Minibinder designs against a Shewanella toxin

The target is a toxin from Shewanella, possibly a single domain of it, with the sequence: MPHYDLNTVKALAISTLNIVMSRSSRRDRTNLGYEMIDVQACILGLSEDQFHKTYDYEPHPADSYKISYLLNGQEHPDDLYIKFYIGSNQQLILQVLSFHSDR

The starting minibinder has the sequence: QDELLAALAMMSDEEAEAELAPLMQEANMAIDEEEELLEEEEESGASEERIRARRRRIERLKEYRAILREYYKQVQERMAAQAQ

All structures here, and all verdicts on whether a change helps, harms or preserves binding, are computed rather than measured.

The first mutant, D32E, scores below the starting design, which remains the template. In the binder's second helix, Asp32 lies against the target's Tyr57 and hydrogen-bonds to it. Glutamate keeps that bond and adds a salt bridge to the target's Lys83, but its packing shifts to Tyr55. The longer side chain seems to fit less well despite the new charge pair.

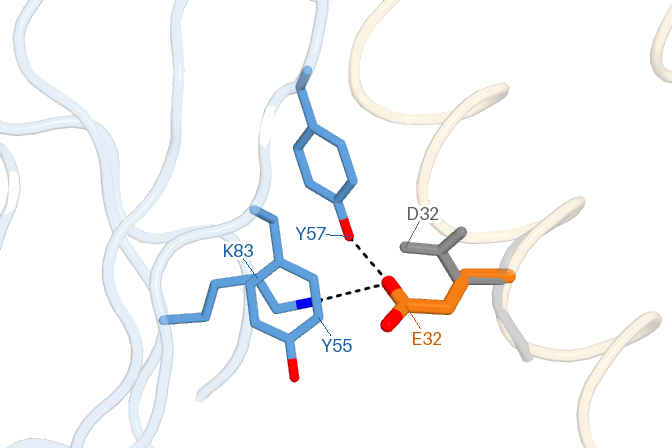
D32E near the target's Tyr55, Tyr57 and Lys83, with the old side chain in gray, the new one in orange and target residues in blue. Dashes in these pictures mark polar contacts in a single prediction; some don't hold up in repeat predictions, and the text doesn't count them.

Q82R, near the end of the binder's third helix, scores level with the template and is not kept. Neither glutamine nor arginine makes a lasting contact with the target, which probably explains the indifference.

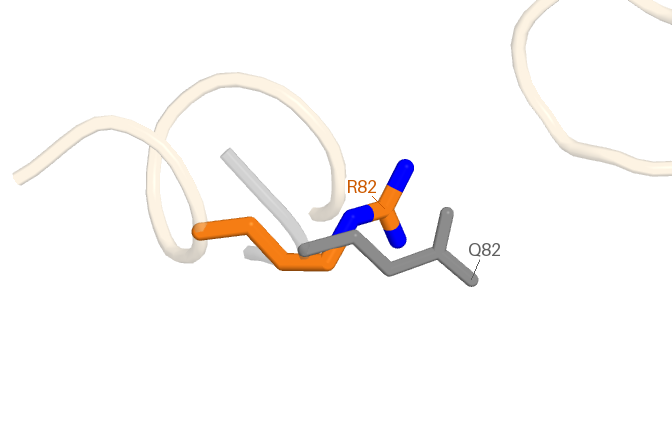
The Q82R replacement, with no target residue near enough to be drawn.

D32S is predicted to bind far worse. The mutant cannot be placed on the target with confidence, so its contacts are unknown. Serine is shorter than aspartate and uncharged, and may be unable to supply the same hydrogen bond and packing at the target's Tyr57.

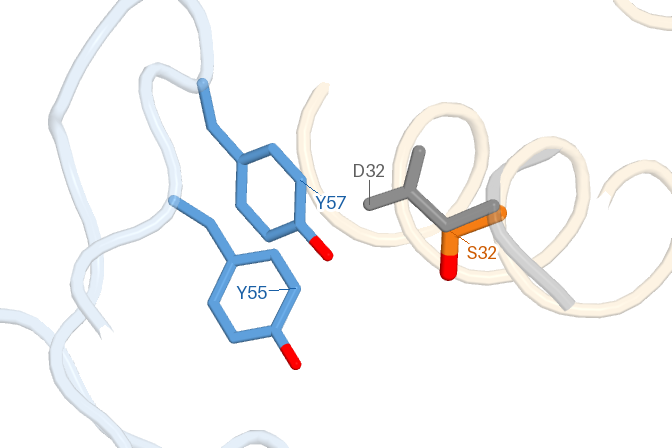
D32S laid onto the template's pose, beside the target's Tyr55 and Tyr57.

The replacement Y72E is predicted to destabilize the complex severely. Tyr72, in the binder's third helix, rests against Pro59 in a target loop, a familiar pairing of an aromatic face with a proline ring. Glutamate offers a charge in place of that flat surface, and no reliable binding mode emerges.

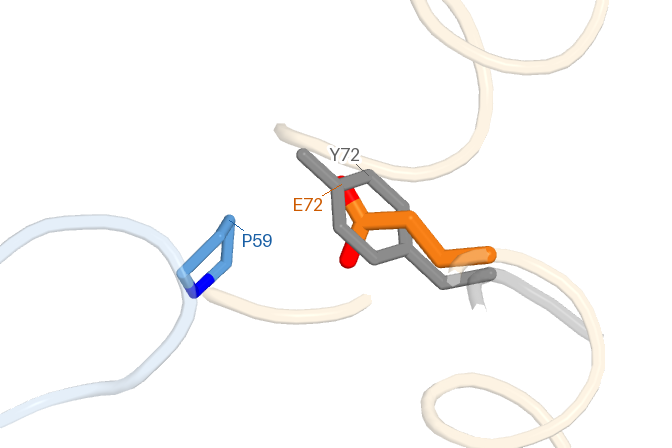
Y72E and the target's Pro59.

N28M scores far below the template. The binder's Asn28, in the second helix, packs against the target's Tyr57 and hydrogen-bonds to the backbone of Glu58. With methionine, the binder's position becomes uncertain. A likely cause is the loss of the amide, since a nonpolar side chain is a poor partner for a backbone polar group.

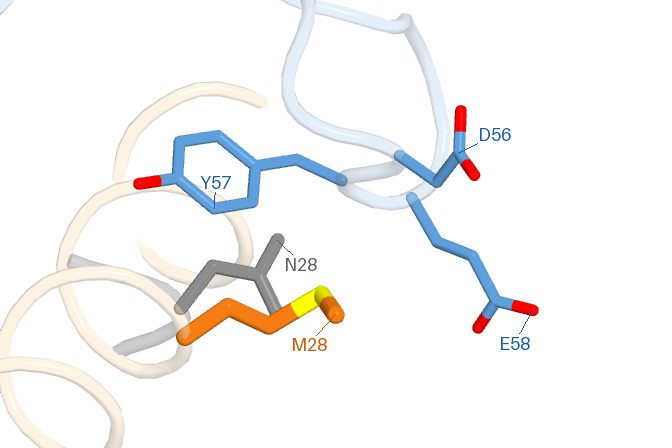
N28M beside the target's Asp56, Tyr57 and Glu58.

Y72S is predicted to diminish binding sharply, and it too leaves the docking in doubt. Serine removes the binder's ring from the target's Pro59 without introducing a charge. This suggests that losing the ring is costly in itself, whatever glutamate's charge may add.

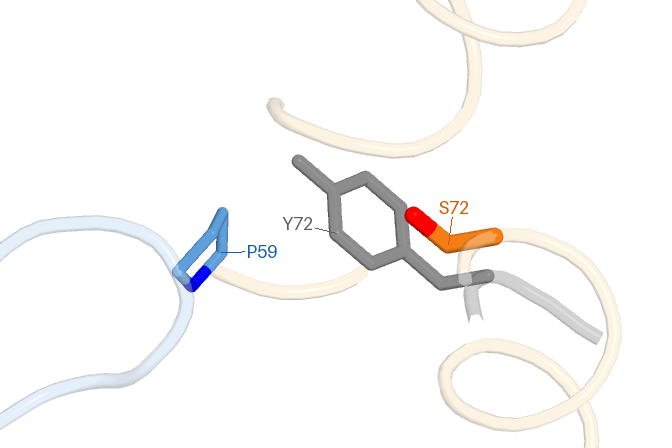
Y72S and the target's Pro59.

The N28S mutant is predicted to bind much worse than the template. Serine still touches the target's Tyr57, but the hydrogen bond to the Glu58 backbone disappears, and the binder's Asp32 stops packing on Tyr57. Together with methionine, this suggests that position 28 needs both a polar group and the right reach.

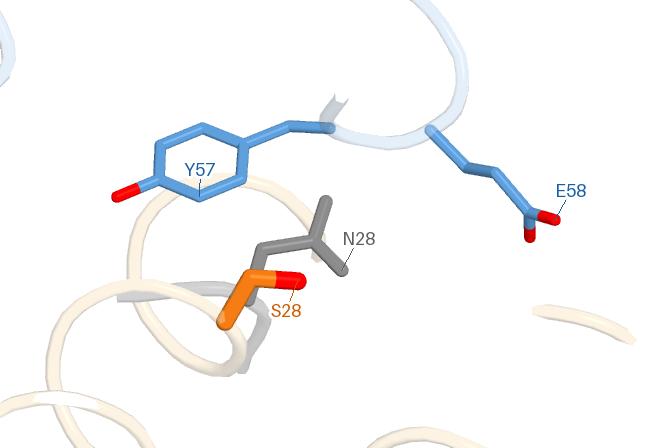
N28S beside the target's Tyr57 and Glu58.

E26Q scores below the template. Glu26, in the binder's second helix, only grazes the target's Ser22 and Arg23, and glutamine has no persistent contact. The two side chains are similar in size, so the negative charge may matter, perhaps through a loose attraction to Arg23, although no salt bridge is seen.

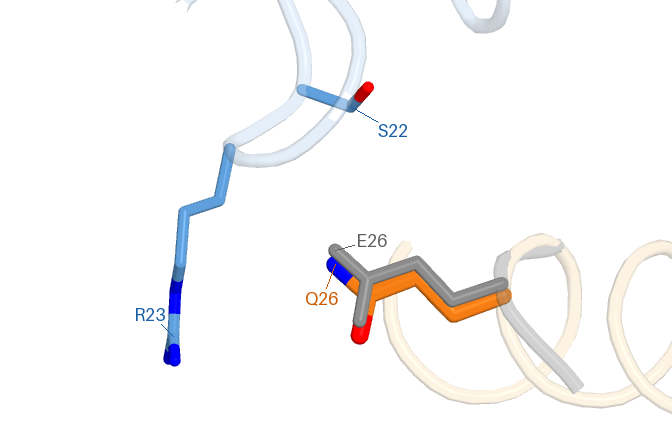
E26Q near the target's Ser22 and Arg23.

With E26L, predicted binding falls steeply and the model settles on no trustworthy arrangement. Leucine removes both the charge and the polarity facing the target's Ser22 and Arg23. That fits the glutamine result, but the faint original contacts do not explain so large a loss.

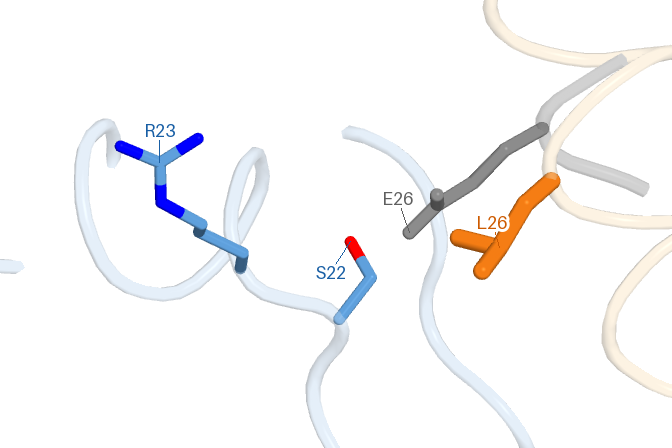
E26L near the target's Ser22 and Arg23.

Q25R is predicted to destabilize the complex greatly. From the second helix, the binder's Gln25 packs against the target's Tyr57, Tyr85 and Leu97 and hydrogen-bonds to the backbone of His60. The arginine mutant has no dependable placement. Its long, charged side chain is probably hard to accommodate among these aromatic and aliphatic groups.

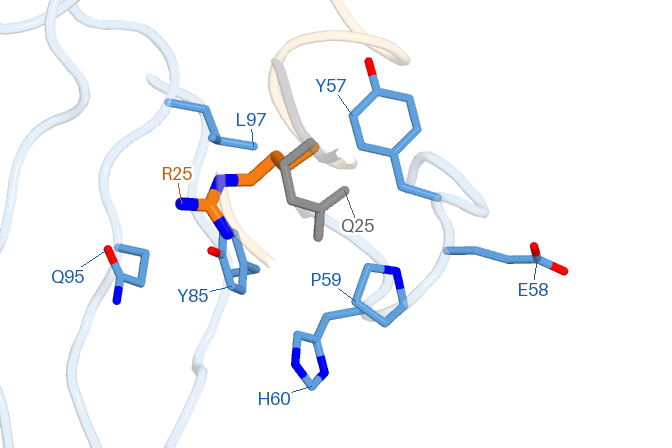
Q25R laid onto the template's pose, among target residues including Tyr57, His60, Tyr85 and Leu97.

M29H is predicted to boost binding and becomes the template. Met29, in the binder's second helix, packs against the target's Tyr57, Lys83 and Leu97, whereas histidine hydrogen-bonds to Lys83 and touches Val96. Elsewhere, the binder's Gln25 gains a backbone hydrogen bond to the target's Gln95, and the binder's Arg69 now packs against its salt-bridge partner, the target's Glu58. A neutral histidine can accept a hydrogen bond from lysine, which may account for the gain along with these nearby adjustments.

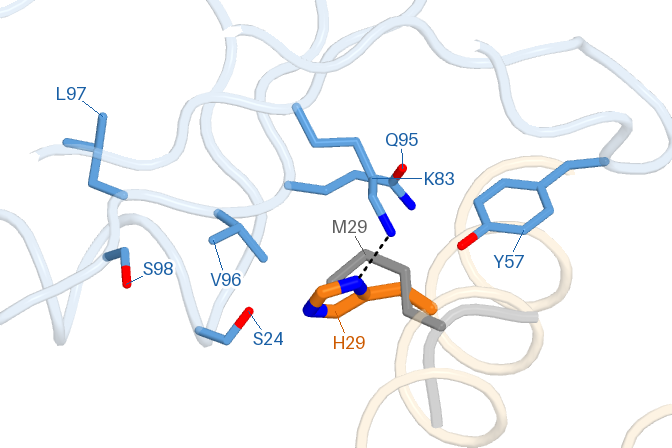
M29H among target residues including Tyr57, Lys83, Val96 and Leu97.

Q25F scores below this new template. Here the binder's Gln25 packs on the target's Tyr57, Pro59, His60 and Tyr85, with hydrogen bonds involving His60 and Gln95. Phenylalanine keeps the tyrosines and reaches Leu97, but gives up Pro59, His60 and the hydrogen bonds. The binder's His29 also loses its packing on Val96, and Arg69 its packing on Glu58. The rigid ring may seat the helix less well.

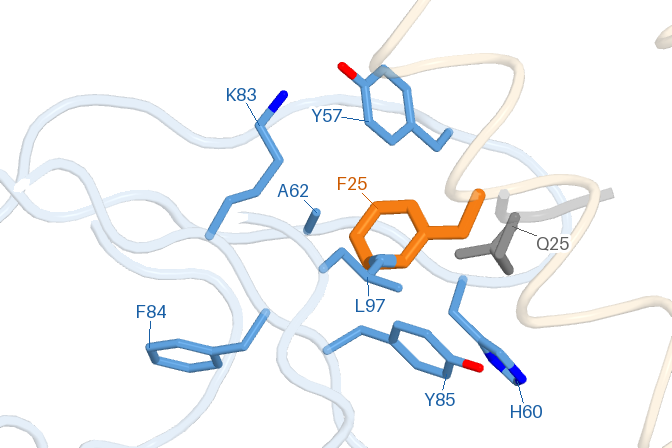
Q25F among target residues including Tyr57, His60, Tyr85 and Leu97.

Q25M is predicted to bind better, and the template now carries it along with M29H. Methionine preserves glutamine's packing on the target's Tyr57, Pro59, His60 and Tyr85, without the hydrogen bonds to His60 and Gln95. Those bonds therefore appear dispensable. The site seems to prefer a flexible, nonpolar chain of about glutamine's length to arginine's charge or phenylalanine's bulk.

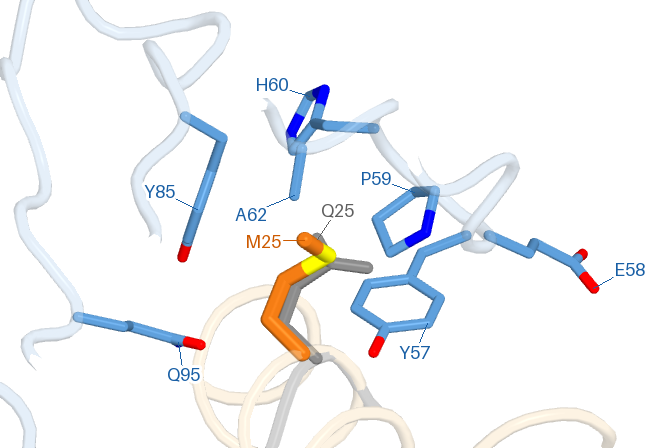
Q25M among target residues including Tyr57, Pro59, His60 and Tyr85.

The Y72I replacement is predicted to diminish binding. Isoleucine is hydrophobic, but it does not maintain the contact that the binder's tyrosine makes with the target's Pro59. Nonpolar character alone seems insufficient, probably because a short, branched side chain lacks the reach and flat face of a ring.

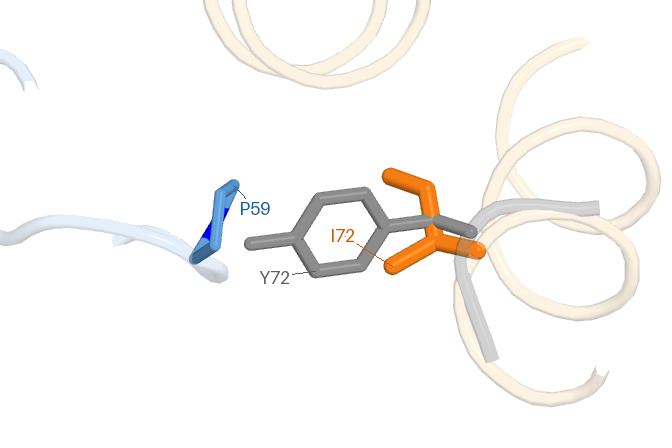
Y72I and the target's Pro59.

E33K scores below the template. Glu33, in the binder's second helix, has no stable contact with the target, but lysine brings a positive charge close to the target's Arg27. The binder's Glu26 loses its packing on Ser22, while Met25 gains a backbone hydrogen bond to Gln95. Repulsion from Arg27 is a plausible cause of the net loss.

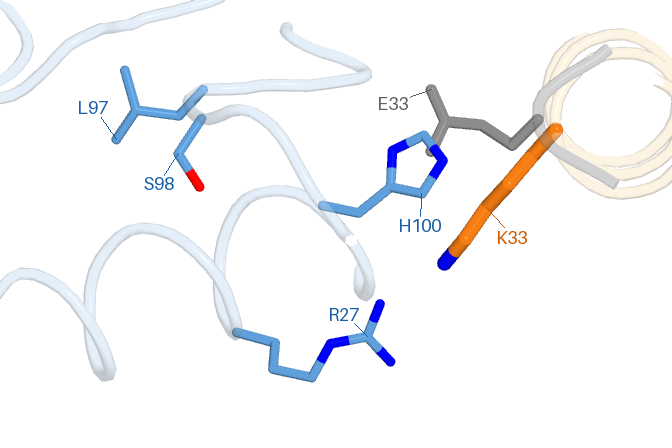
E33K near the target's Arg27, Leu97, Ser98 and His100.

Y72W leaves predicted binding about unchanged, and the template keeps its tyrosine. Tryptophan packs on the target's Pro59 as tyrosine does, although the binder's Arg69 loses its packing on Glu58. Set beside glutamate, serine and isoleucine, this points to an aromatic face as the useful feature, with no evident reward for a larger one.

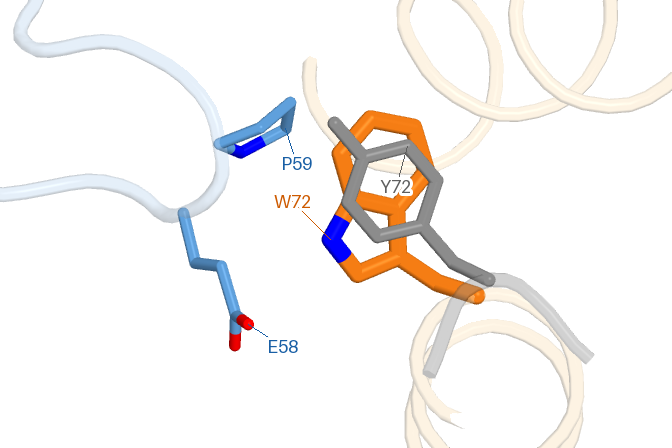
Y72W beside the target's Glu58 and Pro59.

H29F is predicted to bind worse. In the current template, the binder's His29 hydrogen-bonds to the target's Lys83 and packs on Leu97. Phenylalanine spreads over Ser22, Tyr57, Lys83, Tyr85 and Gln95, but cannot form that bond. Since methionine also lacks it and also scores below histidine, the polar link to Lys83 appears to be worth more than broader packing.

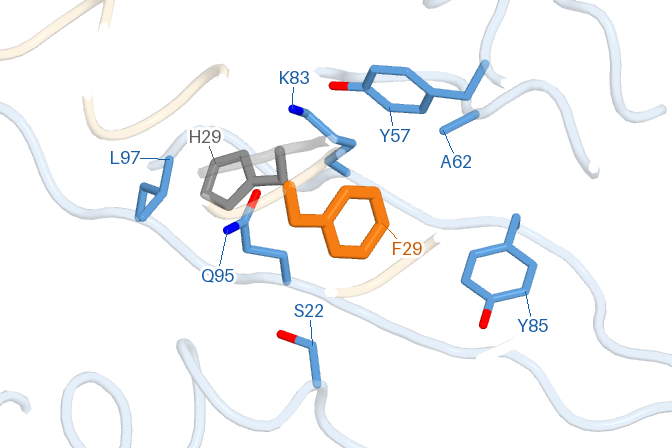
H29F among target residues including Ser22, Tyr57, Lys83, Tyr85 and Gln95.

D32M is predicted to destabilize the complex. Methionine trades aspartate's hydrogen bond and packing at the target's Tyr57 for packing on Tyr55. Glutamate makes a similar shift, which suggests that longer side chains overshoot the preferred spot, while serine may fall short of it.

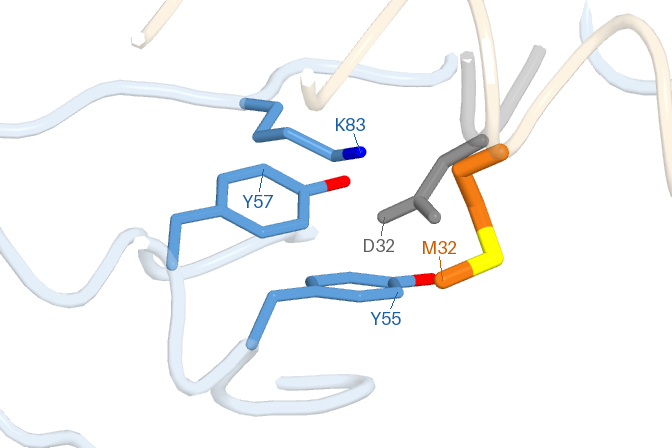
D32M near the target's Tyr55, Tyr57 and Lys83.

The best design overall combines Q25M and M29H. It scores far above the starting design, and its interface is predicted with confidence.

Its sequence is: QDELLAALAMMSDEEAEAELAPLMMEANHAIDEEEELLEEEEESGASEERIRARRRRIERLKEYRAILREYYKQVQERMAAQAQ

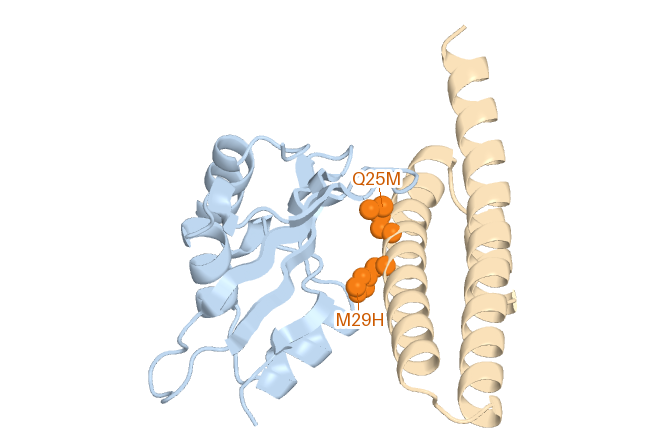
The whole final complex, with the target in pale blue, the binder in pale orange and the side chains changed by Q25M and M29H as orange spheres.

The predictions favor a binder that lays its second helix along the target's Tyr57 to His60 loop and the neighboring strands. Binder position 25 does best with a flexible, nonpolar methionine against Tyr57, Pro59, His60 and Tyr85. Position 29 favors histidine, which can hydrogen-bond to Lys83 while packing on Leu97. Short polar side chains of the right reach suit positions 28 and 32: asparagine for the Glu58 backbone and aspartate for Tyr57. From the third helix, position 72 needs an aromatic ring on Pro59, either tyrosine or tryptophan. The binder's Met24 also packs on Glu58 and Pro59, and its Arg69 pairs with Glu58, but neither position is tested by replacement.

The predictions argue against arginine or phenylalanine at binder position 25, nonpolar side chains at 29, changes of length at 28 and 32, and loss of the ring at 72. At the edge of the interface, they favor keeping Glu26 near the target's Ser22 and Arg23, and avoiding a positive charge at position 33 near the target's Arg27. Added contacts are a poor guide on their own, since both a new salt bridge at 32 and wider packing at 29 come with weaker predicted binding.